# Nanobody design against a Sulfitobacter cupredoxin-like protein

This site mixes nonpolar side chains, acidic groups and exposed backbone across several strands and loops. A binder has to cover the greasy parts without burying polar groups that lack a partner. The target is an EfeO-type cupredoxin-like domain-containing protein from Sulfitobacter, and the binder is a nanobody. All structures and effects described here come from computation rather than experiment.

Target sequence (possibly one domain of the protein): MLSSYRKSAGALALALSVCAASAMAENRNVLIVDGAYFPALSHVQPGDQVVFTNNATGSHTITGEGDAWTSDAIPVNGSYTLDITAETPTTFSGQTLEEPAFEGAISFD

Starting nanobody: QVQLQESGGGLVQAGGSLRLSCAVSGIAASELTVYWYRQAPGKQRELVAIINPSGRTVYADSAKGRFTISRDNTKNTVYLQMDNLKPEDTAVYYCNAFRRGSDYWGQGTQVTVSS

Modelled complex:
């Protein structure tokens, strides 16, 4: 069965593992615009992904609190995917050329 | 404690104008990134406009050319000037603010545009 290695979808006929079925793995989209993240606060759970798309006018680098992670430079119209774990710090910040640094956050609530 | 209060909504005829206010208390509005959102009945909430602490603004396509977000630091208030209103602009409008990992929401103000 070709789907058995992709998403493990129904593999969990077990109620316990089903709490984290592939339908729960969500992409949260965040746009990088000139001077802000949209949305600034993303509600997530461990196992989610946050996809940052750079819609600003210049290259943008995002750094998680305490240098826990970095996107490296995201080119204009490029993207970066952050995998969320229970250990992912909740705040991040970045700077687009000639803008003061600005911040965003994730929330596990 | 940061609080946001919207005002300025109401009934207006198509082609008309309204100015919404988001009054900020507990912090200087210049320290916030402020978002205007709107939500029509049965639809998902959508972005209208953003203003950040440095004064940069961003507009959703539906708002470009018709709506203007601004901030008056003397009155600690963020405004949404809405011109050339259309019936499809009918919605509850919310201001939302973000700073240092937290966000804040106002209670919303109703805008109704009749044709």
């Amino acid at each position: 069965m070709l789907s058995s290695y992709r998403k493990s979808a129904g593999a969990l006929a077990l109620a316990l593992s089903v709490c984290a079925a592939s339908a729960m793995a969500e992409n949260r989209n965040v746009l990088i615009v000139d001077g802000a993240y949209f949305p600034a606060l993303s509600h997530v759970q461990p196992g989610d992904q946050v996809v940052f798309t750079n819609n600003a006018t210049g290259s943008h680098t995002i750094t998680g609190e305490g240098d826990a992670w970095t996107s490296d430079a995201i080119p204009v119209n490029g993207s970066y995917t952050l995998d969320i774990t229970a250990e992912t710090p909740t705040t991040f910040s970045g700077q687009t050329l000639e803008e003061p640094a600005f911040e965003g956050a994730i929330s596990f609530d | 404690q940061v609080q946001l209060q919207e005002s300025g909504g109401g009934l207006v005829q198509a082609g008309g104008s309204l100015r919404l206010s988001c009054a900020v208390s507990g912090i200087a509005a210049s320290e916030l990134t402020v978002y205007w959102y709107r939500q029509a009945p049965g639809k998902q909430r959508e972005l209208v406009a953003i203003i950040n602490p440095s004064g940069r603004t961003v507009y959703a396509d539906s708002a470009k050319g018709r709506f203007t977000i601004s901030r008056d630091n003397t009155k600690n208030t963020v405004y949404l000037q809405m011109d050339n209103l259309k019936p499809e602009d009918t919605a509850v409008y919310y201001c939302n603010a973000f700073r240092r990992g937290s966000d804040y929401w106002g209670q919303g103000t109703q805008v109704t545009v009749s044709s």

Numbering is sequential along each chain, without an antibody scheme. Residues belong to the nanobody unless labelled as the target's. Each mutant is built from and compared with the parent sequence, the best design so far.

## 1. Y35->L and F98->L

These replacements are expected to reduce affinity sharply, and the mutant has no reliable binding pose. In the parent, Y35 (CDR1) hydrogen-bonds to the backbone of target Y37 and rests against target F38 and A40. F98 (CDR3) covers target A40, L41, E103, G104 and A105. Leucine offers neither a hydroxyl nor a flat ring, so either change could be responsible.

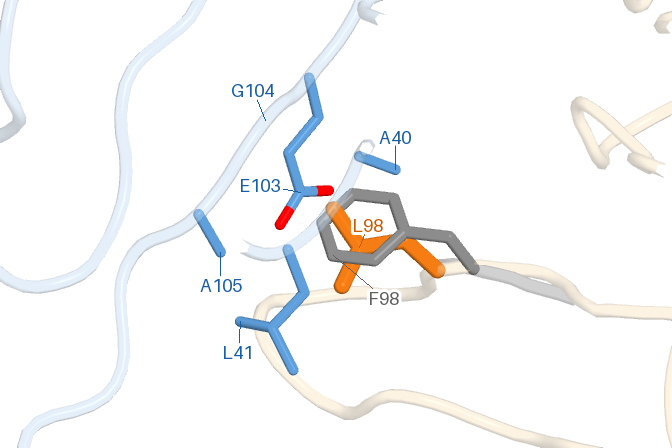
F98->L near target A40, L41 and E103, with the old side chain gray, the new one orange and target residues blue. The close-ups each come from a single predicted structure, whose polar contacts are dashed; the description keeps to bonds found in a majority of the models.

## 2. N52->L

The modelled interface deteriorates severely, leaving no dependable pose. N52 (CDR2) lies against target G35 and hydrogen-bonds to its backbone. Leucine is similar in size but cannot make that bond, which suggests that the amide matters.

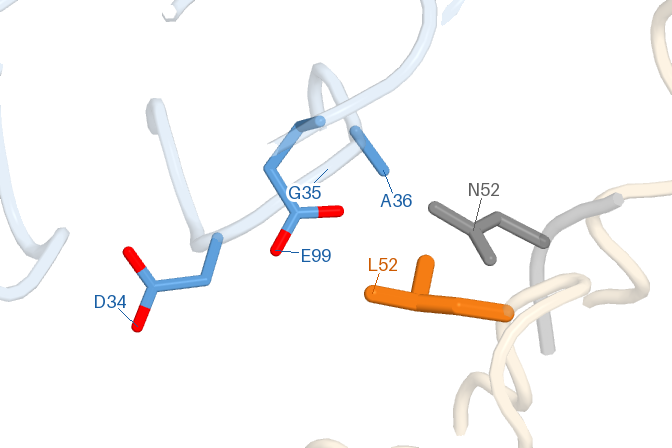
N52->L beside target D34, G35 and A36.

## 3. T33->D, R56->Y and F98->I

This mutant is expected to be a much weaker binder, and its placement is uncertain. R56 (CDR2) forms salt bridges with target D34 and E99, which tyrosine cannot reproduce. Isoleucine removes the F98 ring, while aspartate adds charge where T33 grazes target A36. Their effects cannot be separated.

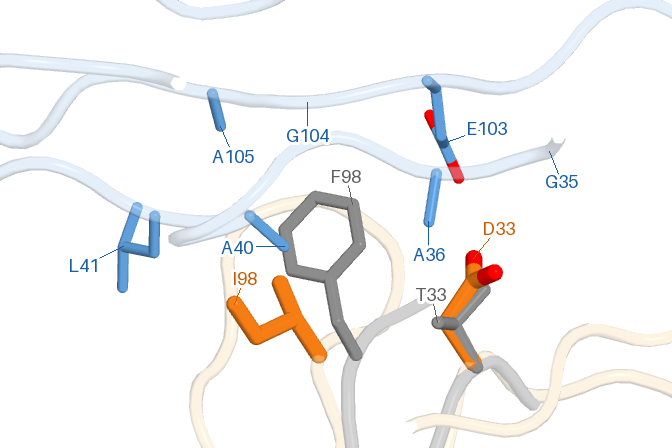
F98->I and T33->D overlaid on the parent's pose, with target A36, A40 and L41.

## 4. R56->Y, F98->H and G101->Q

The combination is predicted to weaken binding greatly, with no settled pose. The R56 charge is again removed, histidine makes the ring at 98 smaller and more polar, and glutamine adds bulk where G101 skims target L41, T91, E103 and A105. Any of these may contribute.

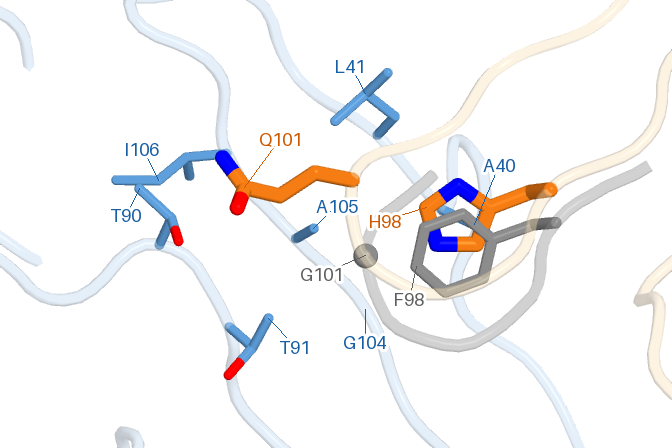
F98->H and G101->Q near target L41, T91 and A105.

## 5. V58->L

This replacement is expected to reduce affinity substantially. Like valine, leucine contacts target V33, but the N52 hydrogen bond moves from the backbone of target G35 to that of target D34. T33 now bonds to the backbone of target G35, and Y35 gains contact with target Y37. The longer side chain may nudge CDR2 into a poorer fit.

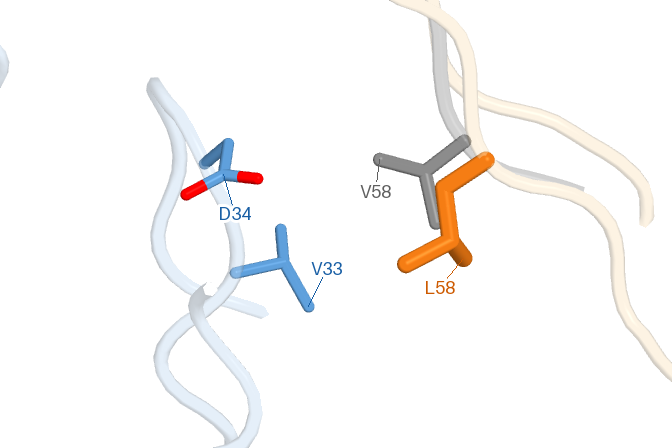
V58->L beside target V33 and D34.

## 6. R99->G

The modelled interface improves, and this mutant becomes the parent sequence. R99 (CDR3) only brushes target E103, glycine makes no lasting contact, and the backbone hydrogen bond from R100 to target E103 disappears. The contacts do not explain the gain, though a more flexible loop might.

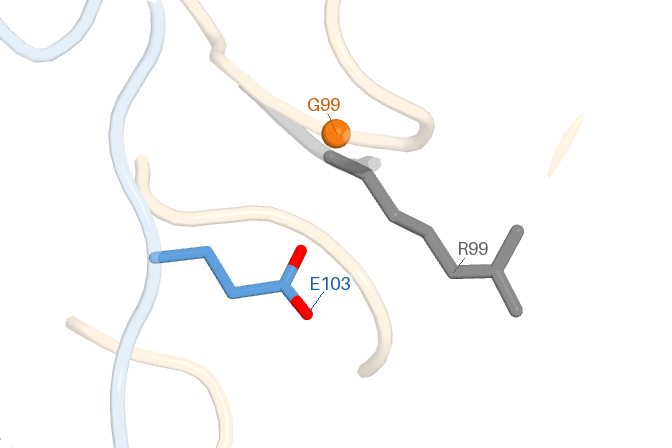
R99->G near target E103.

## 7. Y35->I, I50->T and S54->A

A far weaker binder is expected, without a credible pose. Isoleucine cannot supply the Y35 hydrogen bond. In CDR2, threonine adds polarity where I50 lightly touches target V33, A36 and F38, and alanine removes a hydroxyl near target E99. No single cause is isolated.

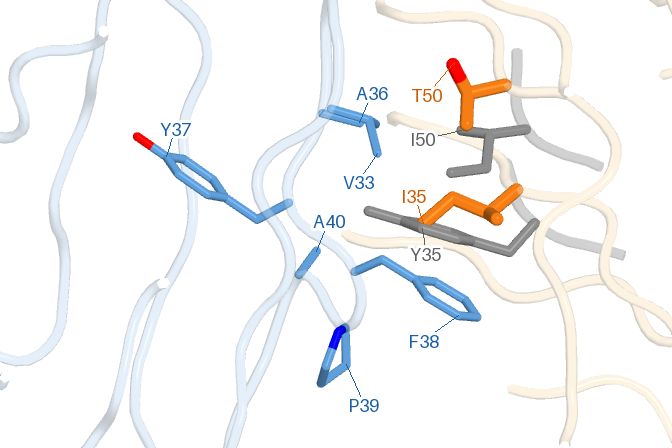
Y35->I and I50->T near target V33, A36, Y37 and F38.

## 8. I50->S, N52->G and S54->R

Together these are predicted to weaken binding severely, and no pose is well defined. Serine gives up nonpolar bulk at 50, and glycine removes the amide that bonds to target G35. Arginine at 54 could in principle pair with target E99, but the mutant shows no net benefit.

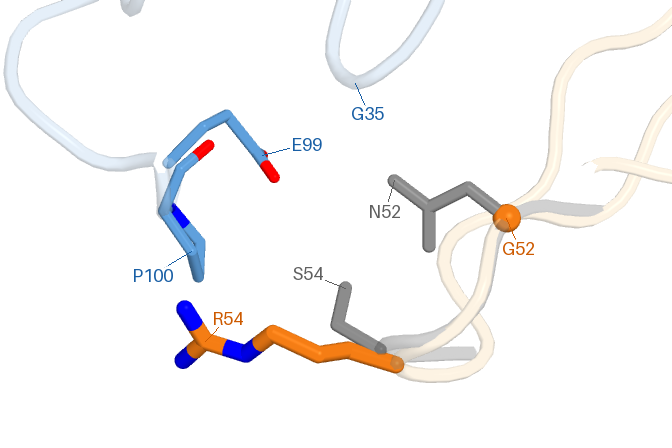
S54->R and N52->G overlaid on the parent's pose, with target G35, E99 and P100.

## 9. Y35->A and V58->I

The modelled interface deteriorates drastically and the binding position is unresolved. Alanine strips away the ring and hydroxyl that meet target Y37, F38 and A40, while isoleucine enlarges the side chain facing target V33. Both are plausible costs.

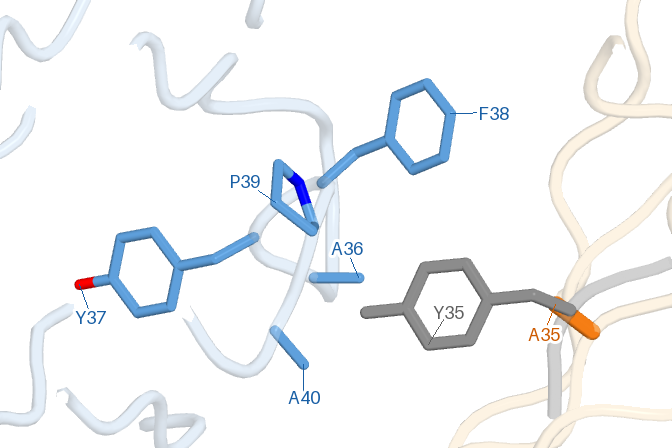
Y35->A beside target Y37, F38 and A40.

## 10. Y35->V and R56->K

This pair is expected to reduce affinity greatly. Valine still reaches target F38 but loses target A40 and the backbone hydrogen bond. Lysine touches target D34 yet forms a salt bridge only with target E99. Arginine's broader charged group may span both acids better, although the loss cannot be assigned to either replacement.

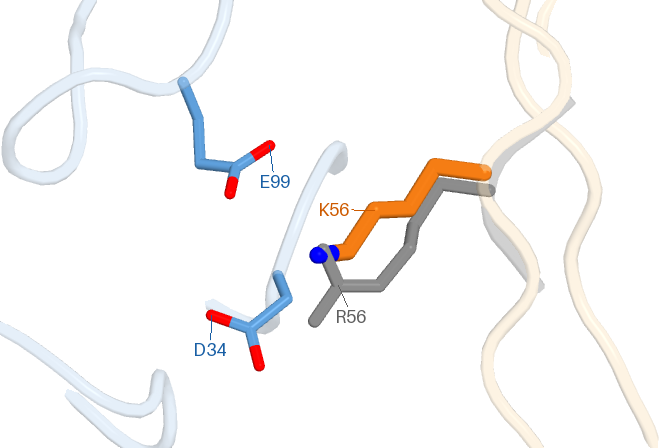
R56->K with target D34 and E99.

## 11. I50->V

This mutant is expected to be a much weaker binder. Valine keeps a faint contact with target A36 but no longer reaches target V33 or F38. The large cost of one methylene suggests that I50 fills space more usefully than its light contacts imply.

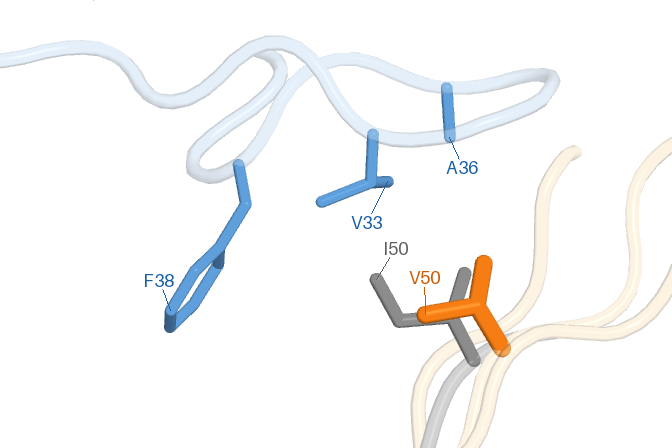
I50->V facing target V33, A36 and F38.

## 12. Y35->A

On its own, this replacement is predicted to weaken binding greatly. Alanine keeps none of tyrosine's contacts, and the nanobody shifts on the target. Y35 therefore appears to anchor the pose, although the roles of its ring and hydroxyl are not separated.

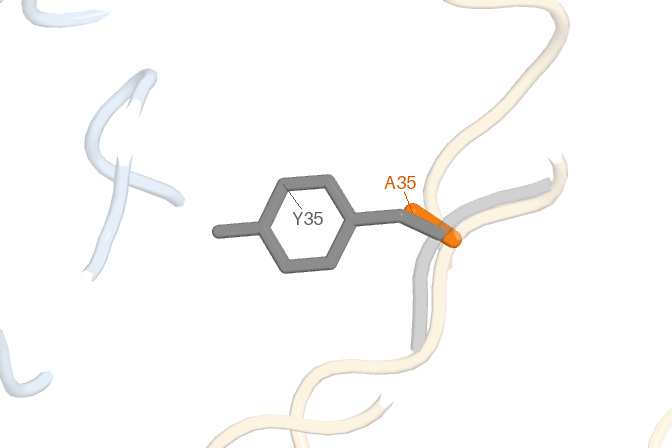
Y35->A with the parent overlaid on the new pose, and no target residue close enough to draw.

## 13. I50->D

The modelled interface deteriorates sharply, with no trustworthy pose. Aspartate is shorter than isoleucine and would place a charge among nonpolar target V33, A36 and F38, probably shedding water without finding a partner.

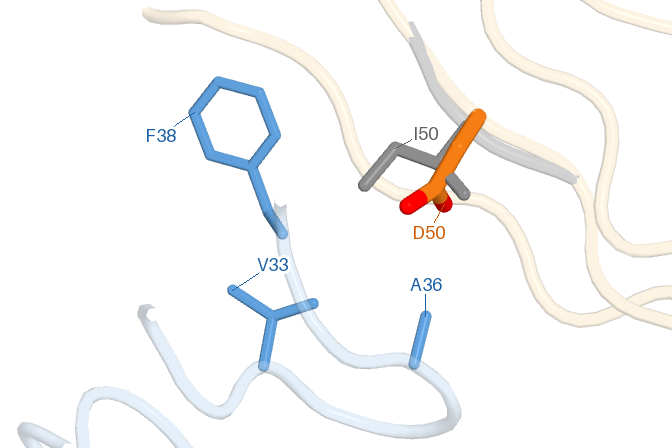
I50->D overlaid on the parent's pose, with target V33, A36 and F38.

## 14. Y35->G and S54->E

These replacements are expected to reduce affinity heavily. Neither new residue holds a contact with the target, although G101 gains a backbone hydrogen bond to target E103. Given mutant 12, losing tyrosine could account for the result, so it says little about E54.

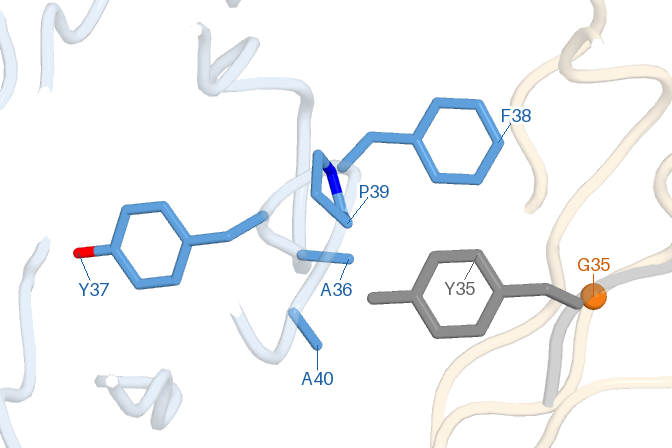
Y35->G near target Y37, F38 and A40.

## 15. G101->E

This mutant is expected to be a weaker binder. Glycine only skims target L41 and A105, whereas glutamate lies against target T91. Its negative charge near target E103 may outweigh the added contact.

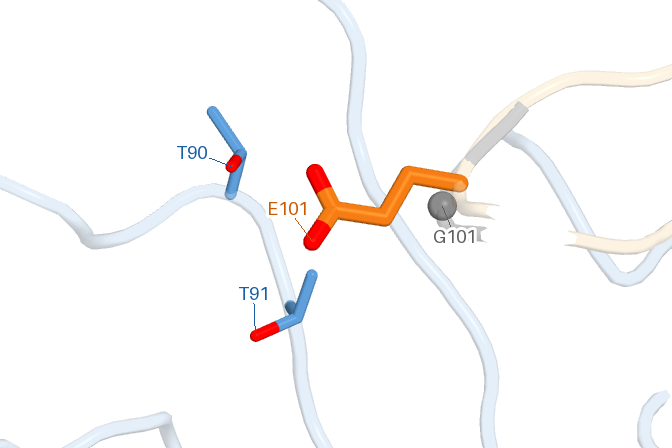
G101->E beside target T90 and T91.

## 16. G101->W

Predicted affinity is essentially unchanged, and the parent sequence is kept. Tryptophan settles against target T91 and E103, so there is room for bulk, but the extra contact brings no evident gain. This fits charge, more than size, being the problem with glutamate.

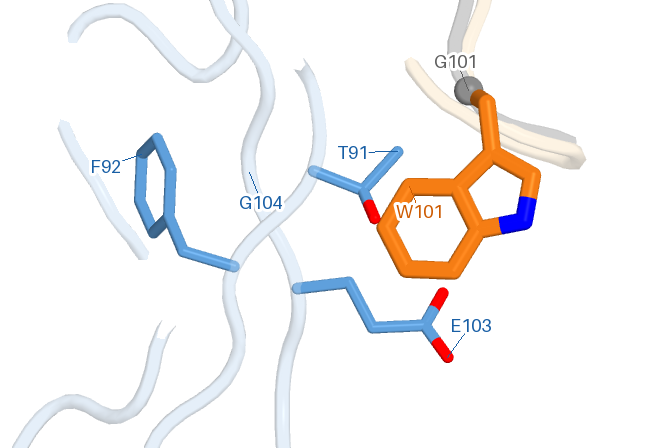
G101->W near target T91 and E103, with the parent overlaid on the new pose.

## 17. S54->E and T57->I

The pair is expected to enhance affinity, and both replacements are carried forward. S54 hardly reaches target E99, while glutamate rests against target P100. Position 57 has no persistent target contact before or after. The proline contact may help, but an indirect effect of I57 cannot be excluded.

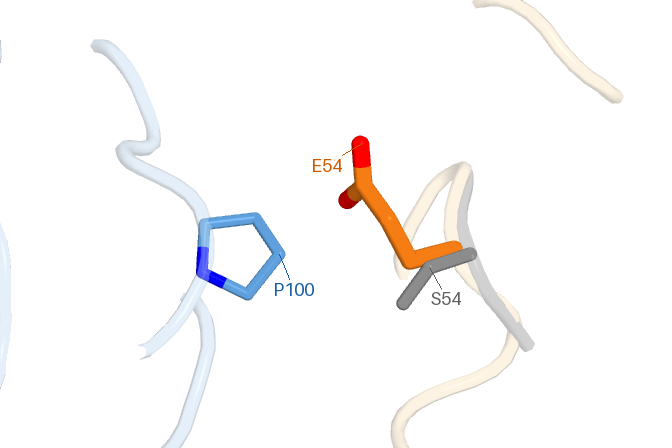
S54->E beside target P100, with the parent overlaid on the new pose.

## 18. E54->Y, S102->R and D103->E

This mutant is expected to be a stronger binder and becomes the parent sequence. Tyrosine keeps the contact with target P100, and aromatic rings generally pair well with proline. Arginine loses the faint touch of S102 on target L41, while the nanobody's E103 contacts that leucine as D103 did. R100 regains its backbone hydrogen bond to target E103. The credit cannot be divided among the replacements.

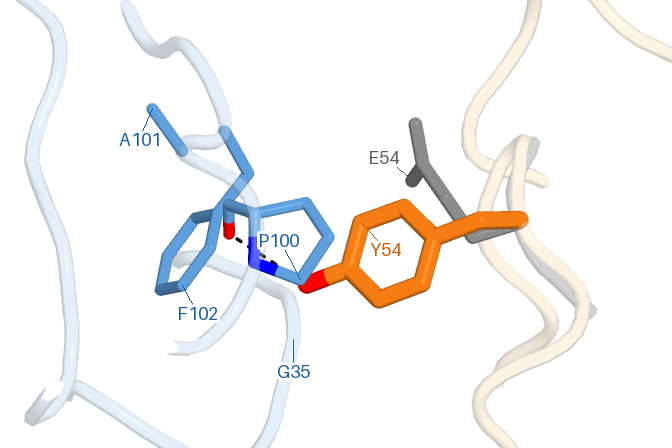
E54->Y near target P100, A101 and F102.

## 19. I50->L, Y54->R and R56->Q

The combination is predicted to weaken binding. Leucine still contacts target A36 and arginine still contacts target P100, but glutamine trades the R56 salt bridges for a hydrogen bond to target E99. V58 loses contact with target D34, and the R100 backbone bond disappears. The lost salt bridges are a plausible cause, though not an isolated one.

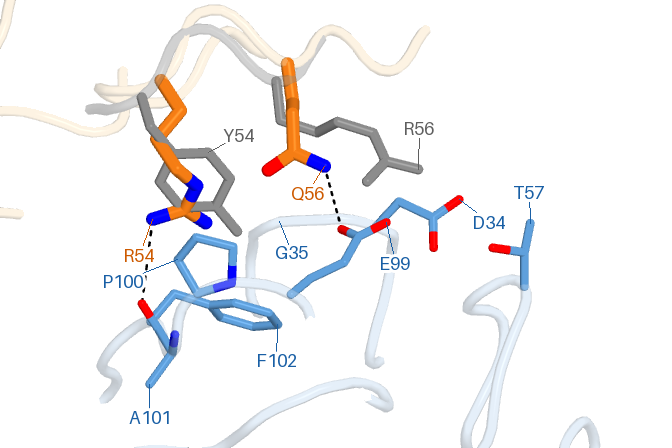
R56->Q and Y54->R near target D34, E99 and P100.

## What the predictions favor

The best design is mutant 18, which carries S54->Y, T57->I, R99->G, S102->R and D103->E relative to the start. Its interface is modelled with confidence, and it is expected to be a much stronger binder than the starting nanobody.

Final sequence: QVQLQESGGGLVQAGGSLRLSCAVSGIAASELTVYWYRQAPGKQRELVAIINPYGRIVYADSAKGRFTISRDNTKNTVYLQMDNLKPEDTAVYYCNAFGRGREYWGQGTQVTVSS

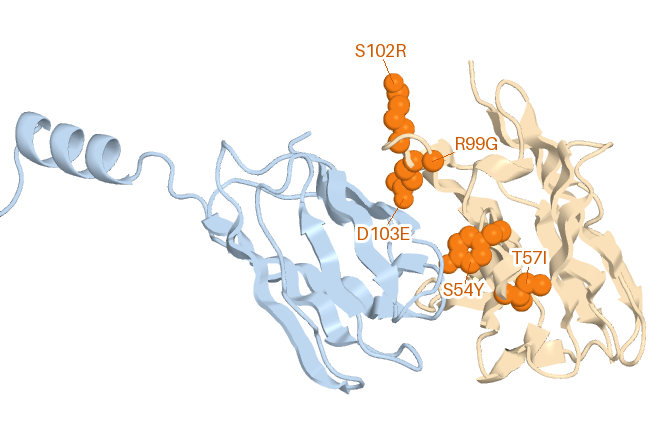
The final complex, with the target pale blue, the nanobody pale orange and side chains that differ from the start as orange spheres.

The predictions favor side chains that hydrogen-bond to the target's backbone: tyrosine at 35 for target Y37 and asparagine at 52 for target G35. Around them, isoleucine at 50 and valine at 58 fit the nonpolar patch at target V33 and A36, while the nanobody's framework Y37 and L47, never varied, cover target F38. R56 pairs with target D34 and E99, and F98 spans target A40, L41 and E103 to A105. Both appear worth keeping, though they are only replaced alongside other changes.

The gains come from the periphery, with glycine at 99 and combinations that put a larger side chain at 54 against target P100. The models argue against shrinking Y35, making 52 nonpolar, shortening or charging I50, putting leucine at 58, or placing an acid at 101.